# Fitting a minibinder to ribosomal protein bL25

Our starting design is a 93-residue minibinder that sits against the strands and loops of bL25, a large ribosomal subunit protein from Campylobacter jejuni subsp. doylei. Every structure and every change in binding here is computed, and none is measured in the lab.

Here is the target: MLEGIVRESIGRKAAKALKRDGYLIANIYGKGLENINAAFKVNEFIKEVRKKTTLIFDVKVGSQTLSVVVVDYQKDPVTAELKHVDLKVAQKGVISKYMVPVKITGTAIGLKNKGVLIQSKRRLKVKCAAENLPNFFELDVSKLDVGDALLVRDIVVPAGVTMIDADRVAVVGVEKAR

And here is the starting binder: GRHYLYDEMTEEERREMIEKALEAAKIIKKDGDLTLYEIPEKKSEELGEVLFVLVRDGKIIQEAGSFAGDLLGYDPYSPEAYKKALEVFEALK

Predicted complex (target, then binder):
Amino acid sequence: MLEGIVRESIGRKAAKALKRDGYLIANIYGKGLENINAAFKVNEFIKEVRKKTTLIFDVKVGSQTLSVVVVDYQKDPVTAELKHVDLKVAQKGVISKYMVPVKITGTAIGLKNKGVLIQSKRRLKVKCAAENLPNFFELDVSKLDVGDALLVRDIVVPAGVTMIDADRVAVVGVEKAR
Amino acid sequence: GRHYLYDEMTEEERREMIEKALEAAKIIKKDGDLTLYEIPEKKSEELGEVLFVLVRDGKIIQEAGSFAGDLLGYDPYSPEAYKKALEVFEALK
């Protein structure tokens, strides 16, 4: 379980000191909850996020254990290192907005016909309670030939989940190589 | 999100960034004009976790095994990601 600290000092100077010590700054929030200003060892955070198979994961901060979802982050534009992360508390029965990744399966036949695969949406916005949050959407591209695409409407949305992205938006397609 | 490179880029811009990353990439497998590259972890992180790239006739045709795995997703560096990239390669050769 990933462990973090509660920040005692807030501000630019305190944040710079933590970042020099290898910390990622975190804001933890939820409906009806007071925000928690936290920090995690950046390398431990990345290792935990990379090994998990679910969007929801547990963190220990101070005396609290919280189930959270990463909803946003910021990277340093020069070093590409994580600077900040926003963690939303996964609250049972609370309808909230989430970003769900799209997983591509299969090999598009259009790639044999001088096509290239273009994935224009890698994540989709949904509204649901935490217990209904899917870990990913899966799209099989096997039948896509040059000029074909799969749209948001082609995604099977599970019960309890509302798709926010518009039906006509393209998610993945095959275009002719130029 | 607003902090993801791919959310703010055209397909052409993404292709150019990947092409630059390929300069440091490792060739995993090659069959004629089809090549599977593995992008070094450091460069992959800069690209939003693009780890494998398929190239045919000098053109990027797919980010093979590209499992949209940044901080909001699942692990793009799992052993399964490598196997999936090879499966796509074998299907196209």

The binder's fourth strand pairs with the target through a backbone hydrogen bond from Ile61 to target Leu117. In the following loop, Leu71 and Leu72 lie against the surface around target Val70 and Tyr73, while the last helix reaches target Thr107 and Leu111. We make each variant from the best design so far, which we call the template.

## Leu72→Tyr

The predicted affinity for Leu72→Tyr is essentially unaltered. This loop leucine rests on target Val70, Val71 and Arg123. The larger tyrosine trades Val71 for target Tyr73 and Met99, and as the binder shifts, its Asp70 loses a salt bridge to Arg123. Gains and losses seem to cancel, and we keep the template.

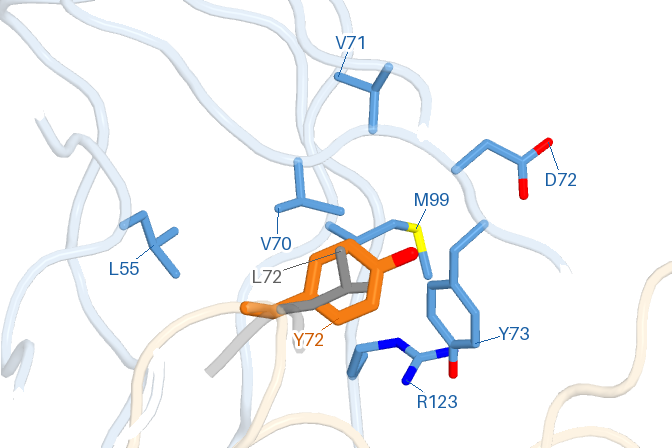
Leu72→Tyr, with the old side chain gray, the new one orange, and target residues including Val70, Tyr73 and Arg123 blue. Throughout, dashed lines are the polar contacts of just the one model drawn; the text follows the consensus of the predictions, so the two can differ.

## Arg2→His, Tyr6→Asp, Glu41→Asp and Leu72→Glu

If we introduce Arg2→His, Tyr6→Asp, Glu41→Asp and Leu72→Glu, the target is expected to find much the same partner. The shorter Asp41 loses the salt bridge to target Arg50, while Glu72 forms one with target Arg123. In the first helix, Asp6 hydrogen-bonds to the target backbone and His2 stays peripheral. We carry none forward, but position 72 appears to tolerate a charge.

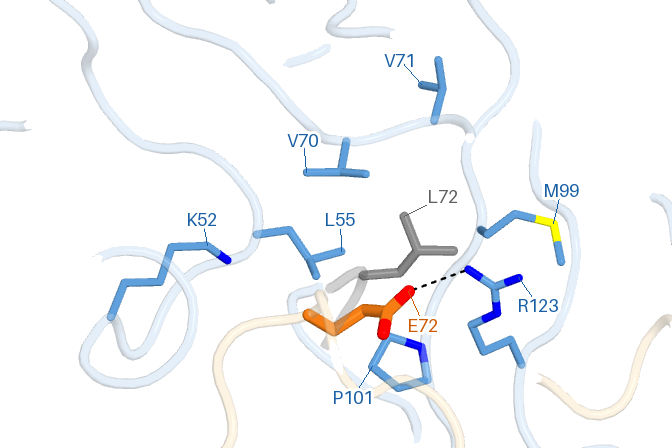
Leu72→Glu beside target Lys52, Leu55, Pro101 and Arg123.

## Leu71→Pro

With Leu71→Pro, the modelled interaction suffers slightly. The loop leucine nestles among target Val49, Tyr73 and Leu82. Proline keeps Tyr73 and picks up target Val71, but lets go of Val49 and Leu82. Its short, rigid ring probably fills this nonpolar patch less well, and leucine stays.

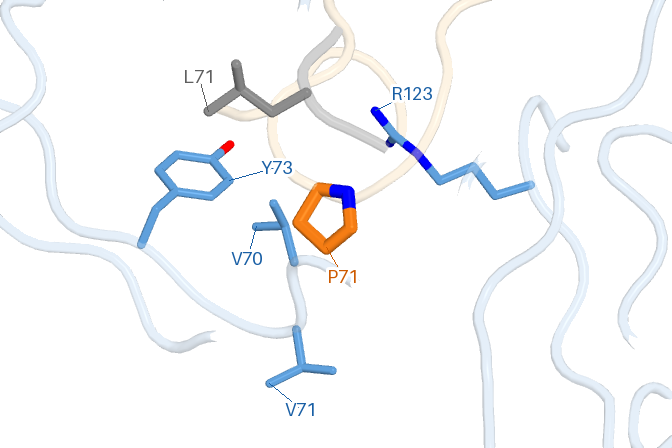
Leu71→Pro near target Val71 and Tyr73, with the old binder laid onto the new pose.

## Gln62→Asn and Leu71→Glu

For the variant with Gln62→Asn and Leu71→Glu, predicted binding is far worse. In the template, Gln62 on the fourth strand lies against target Leu111 and Leu117, and Leu71 covers its nonpolar patch. The variant cannot be placed reliably, so we have no new contacts to read. Burying a carboxylate at 71 may be costly, as may shortening residue 62, but we cannot separate the two. Both are dropped.

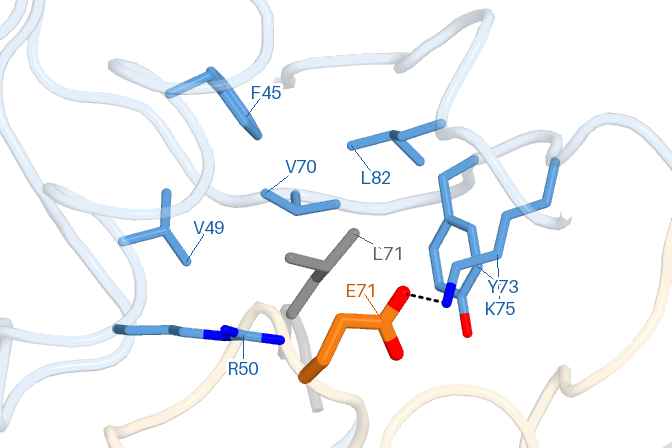
Leu71→Glu with target Val49, Tyr73 and Leu82.

## Lys84→Gln

Computed affinity for Lys84→Gln is improved. This lysine in the last helix sits close to target Lys103, positive charge facing positive charge. Neutral glutamine hydrogen-bonds to the backbone of target Ile104, and in the shifted pose binder His3 bonds to target Asp72. Relieving repulsion while adding a polar contact is a plausible explanation. This variant becomes our template.

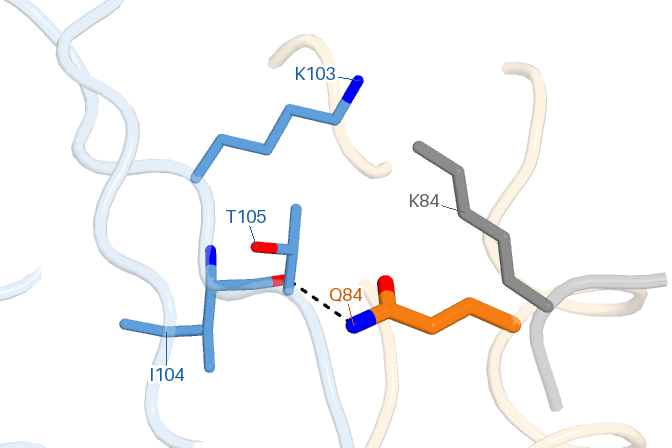
Lys84→Gln alongside target Lys103, Ile104 and Thr105.

## Tyr4→Phe and Pro76→Lys

If Tyr4→Phe and Pro76→Lys are engineered in, the target is predicted to find a slightly tighter partner. Residue 4, in the first helix, only grazes target Tyr73 with or without its hydroxyl. Residue 76, in the last helix, moves from target Pro101 to Arg50. Lysine beside arginine is no obvious advantage, so the contacts leave this small gain unexplained. Both mutations join the template.

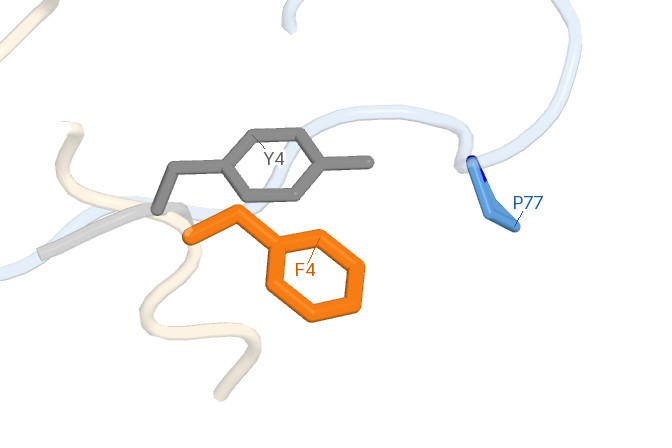
Tyr4→Phe with target Pro77.

## His3→Ser, Lys59→Gln, Leu71→Phe and Gly73→Pro

With His3→Ser, Lys59→Gln, Leu71→Phe and Gly73→Pro, the computed interaction is largely unaffected. Phe71 keeps the leucine's current partners, target Val70, Tyr73 and Arg123, and Pro73 brings the loop against target Lys75 and Leu82. On the fourth strand, residue 59 exchanges a hydrogen bond to target Arg178 for contact with Ala177 next door, while residue 3 remains marginal. The template stands.

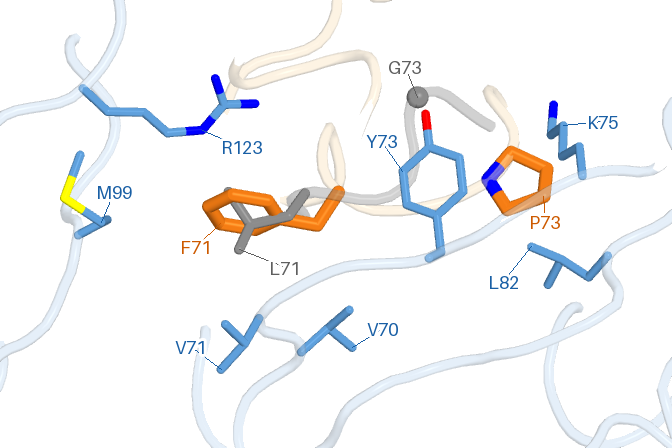
Leu71→Phe and Gly73→Pro among target Val70, Tyr73, Lys75, Leu82 and Arg123.

## His3→Ser and Leu71→Phe

The variant with just His3→Ser and Leu71→Phe is predicted to bind about the same. The backbone of Ser3 now hydrogen-bonds to target Asp72, and the broad Phe71 ring extends the leucine's footprint to target Val71 and Asp72. A busier interface need not be a better one, and neither mutation is kept here.

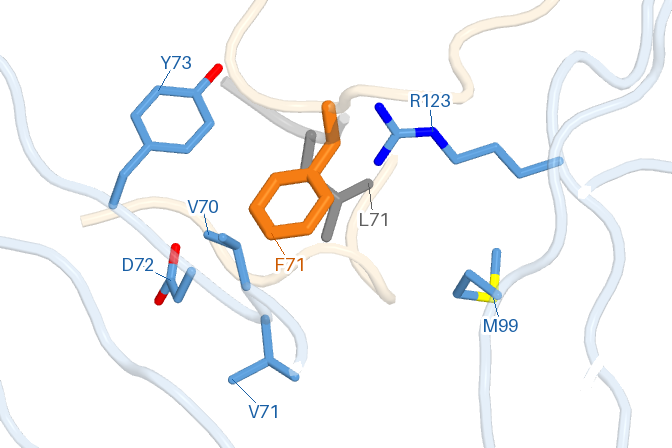
Leu71→Phe against target Val70, Val71, Asp72, Tyr73 and Arg123.

## Leu71→Phe

Expected affinity for Leu71→Phe alone is about level with the template. The ring keeps target Val70 and Tyr73 but leaves Arg123 for target Phe45 and Val49. This patch seems to accept either bulky hydrophobic residue, so we stay with leucine.

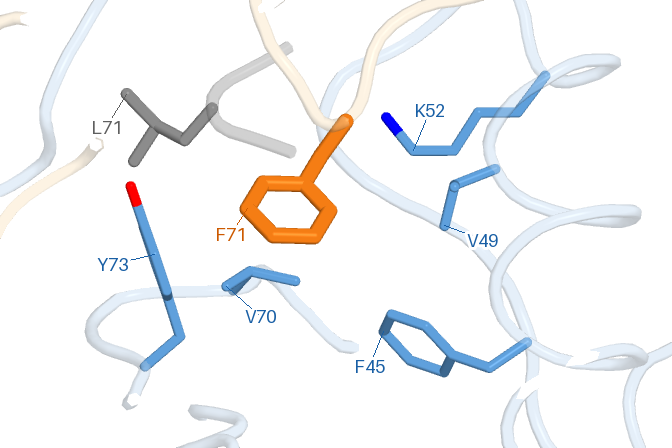
Leu71→Phe near target Phe45, Val49, Val70 and Tyr73, with the old binder laid onto the new pose.

## Arg56→Lys

Put Arg56→Lys into the binder, and the target is expected to hold it about as tightly. From the third strand, arginine hydrogen-bonds to the backbone of target Leu111 and Gly115. Lysine keeps the charge but lacks the forked guanidinium group, and merely brushes Leu111. Those bonds appear dispensable, though the template keeps its arginine.

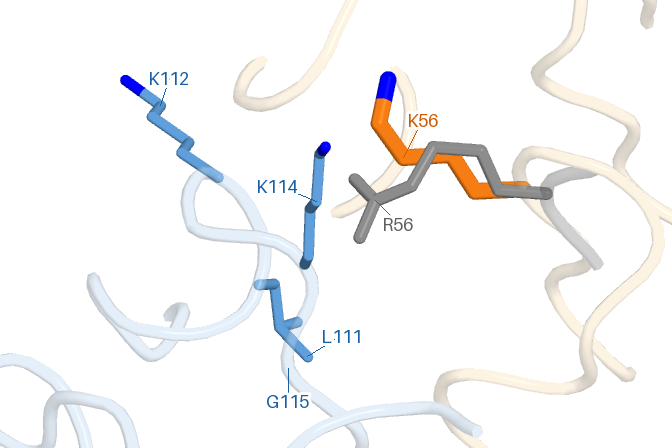
Arg56→Lys beside target Leu111, Lys112, Lys114 and Gly115.

## Arg2→Ser

The modelled interaction with the Arg2→Ser variant hardly changes. Near the binder's amino terminus, arginine leans on target Gln74. The small serine hydrogen-bonds to it instead and, through its backbone, to target Asp72. Such bonds may do little more than replace bonds to water. The template stays.

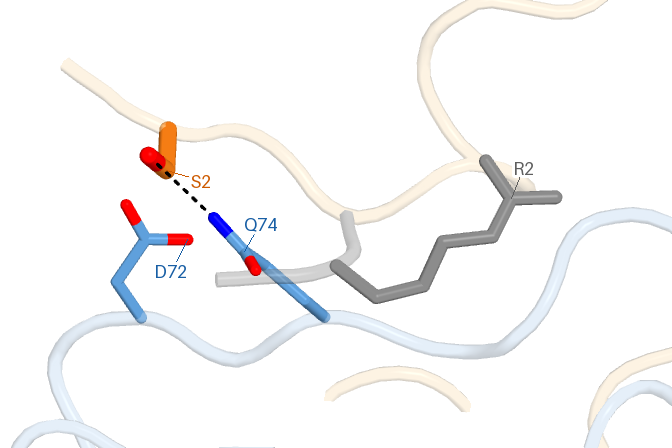
Arg2→Ser by target Asp72 and Gln74, with the old binder laid onto the new pose.

## Lys29→Ala, Gly65→Thr, Gly73→Ile and Gln84→Ile

For Lys29→Ala, Gly65→Thr, Gly73→Ile and Gln84→Ile together, the interface is predicted to bind worse. Residue 29 has no lasting target contact before or after, and neither glycine has one in the template. Ile84 cannot make glutamine's hydrogen bond to target Ile104, although Thr65 on the fourth strand now bonds there. Ile73 only skims the region around target Val49. Losing Gln84 may hurt, or branched side chains may strain the glycine sites. We discard all four without knowing which is responsible.

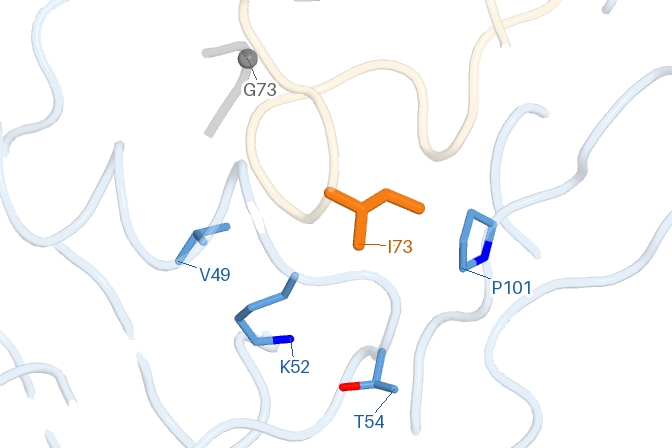
Gly73→Ile near target Val49, Lys52, Thr54 and Pro101, with the old binder laid onto the new pose.

## Arg56→Trp

Predicted affinity for Arg56→Trp is effectively unchanged. The hydrogen bonds to target Leu111 and Gly115 disappear, and the indole lies against target Lys112 instead. Taken with the lysine variant, this suggests that position 56 needs neither those bonds nor its charge. We keep the template.

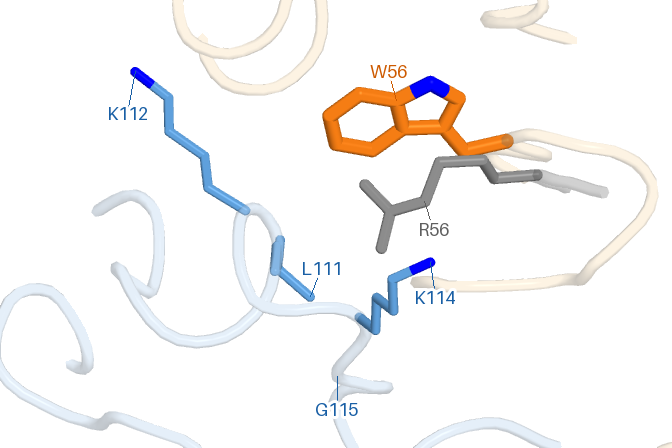
Arg56→Trp beside target Leu111, Lys112 and Gly115.

## His3→Ser, Glu11→Pro, Lys59→Gln and Tyr74→Lys

If we build in His3→Ser, Glu11→Pro, Lys59→Gln and Tyr74→Lys, the target is predicted to find a tighter partner. Ser3 hydrogen-bonds to target Tyr73, which histidine hardly reaches. Pro11, in the second helix, retains contact with target Ile118, and Gln59 keeps the bond to target Arg178 while adding Ala177.

In the last helix, Lys74 gives up tyrosine's contacts with target Ile46, Lys75 and Leu82, and pairs backbone to backbone with target Arg50 despite their like charges. Elsewhere, binder Phe4 settles onto target Val71 and Asp72, and binder Asp7 forms a salt bridge with target Arg123. Ser3 and Gln59 bring no gain in their earlier combinations, and nothing isolates the cause here. All four enter the template.

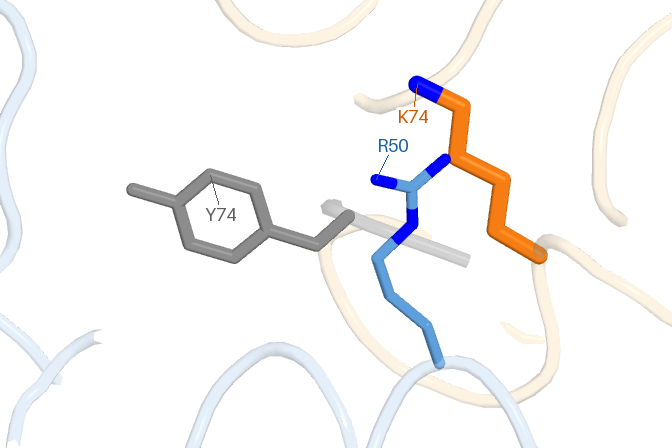
Tyr74→Lys next to target Arg50, with the old binder laid onto the new pose.

## Glu63→Gln and Asp75→Tyr

With Glu63→Gln and Asp75→Tyr, the computed interaction is about as strong as before. Residue 63, on the fourth strand, loses a faint contact with target Arg122. In the last helix, Tyr75 keeps a backbone bond to target Arg50 and spreads onto target Ile46, Lys75 and Leu82. Binder Phe4 and Asp7 lose their recent contacts, perhaps offsetting this, and we keep neither mutation.

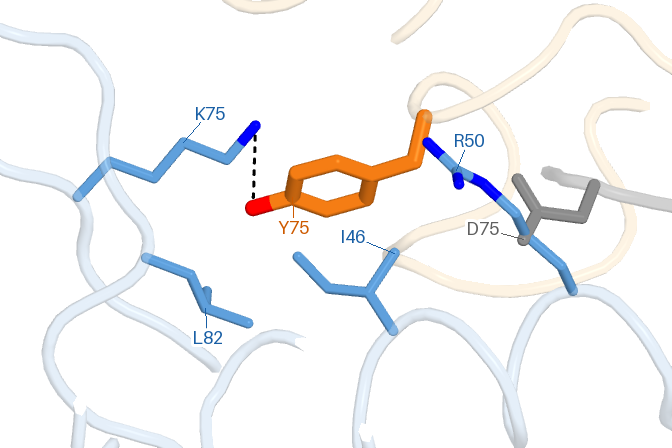
Asp75→Tyr among target Ile46, Arg50, Lys75 and Leu82, with the old binder laid onto the new pose.

## What bL25 wants from a binder

Our best design carries His3→Ser, Tyr4→Phe, Glu11→Pro, Lys59→Gln, Tyr74→Lys, Pro76→Lys and Lys84→Gln. It is predicted to bind far better than the start, although confidence in its modelled interface is only moderate.

Here is its sequence: GRSFLYDEMTPEERREMIEKALEAAKIIKKDGDLTLYEIPEKKSEELGEVLFVLVRDGQIIQEAGSFAGDLLGKDKYSPEAYKQALEVFEALK

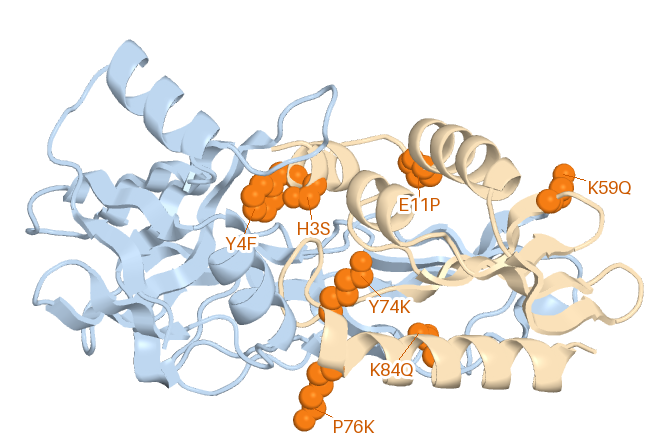
The whole final complex, with the target pale blue, the binder pale orange, and side chains that differ from the start as orange spheres.

So what do the predictions favor? The clearest preference is a neutral, hydrogen-bonding side chain over lysine at binder position 84, near target Lys103. They also favor a bulky hydrophobic residue at 71, either leucine or phenylalanine.

The rest of the favored interface rests on binder Ile61 pairing with target Leu117, the binder backbone from Gly73 to Asp75 meeting target Val49, Arg50 and Lys52, and binder Leu92 lying on target Leu111. In the first helix, a small polar Ser3, an aromatic Phe4 and an acidic Asp7 engage the surface around target Tyr73 and Arg123, though none is tested alone. Binder positions 2, 56 and 72 tolerate varied chemistry.

The predictions mildly disfavor proline at 71. They warn strongly against glutamate there together with asparagine at 62, and plainly against the combination that includes branched residues at 65, 73 and 84.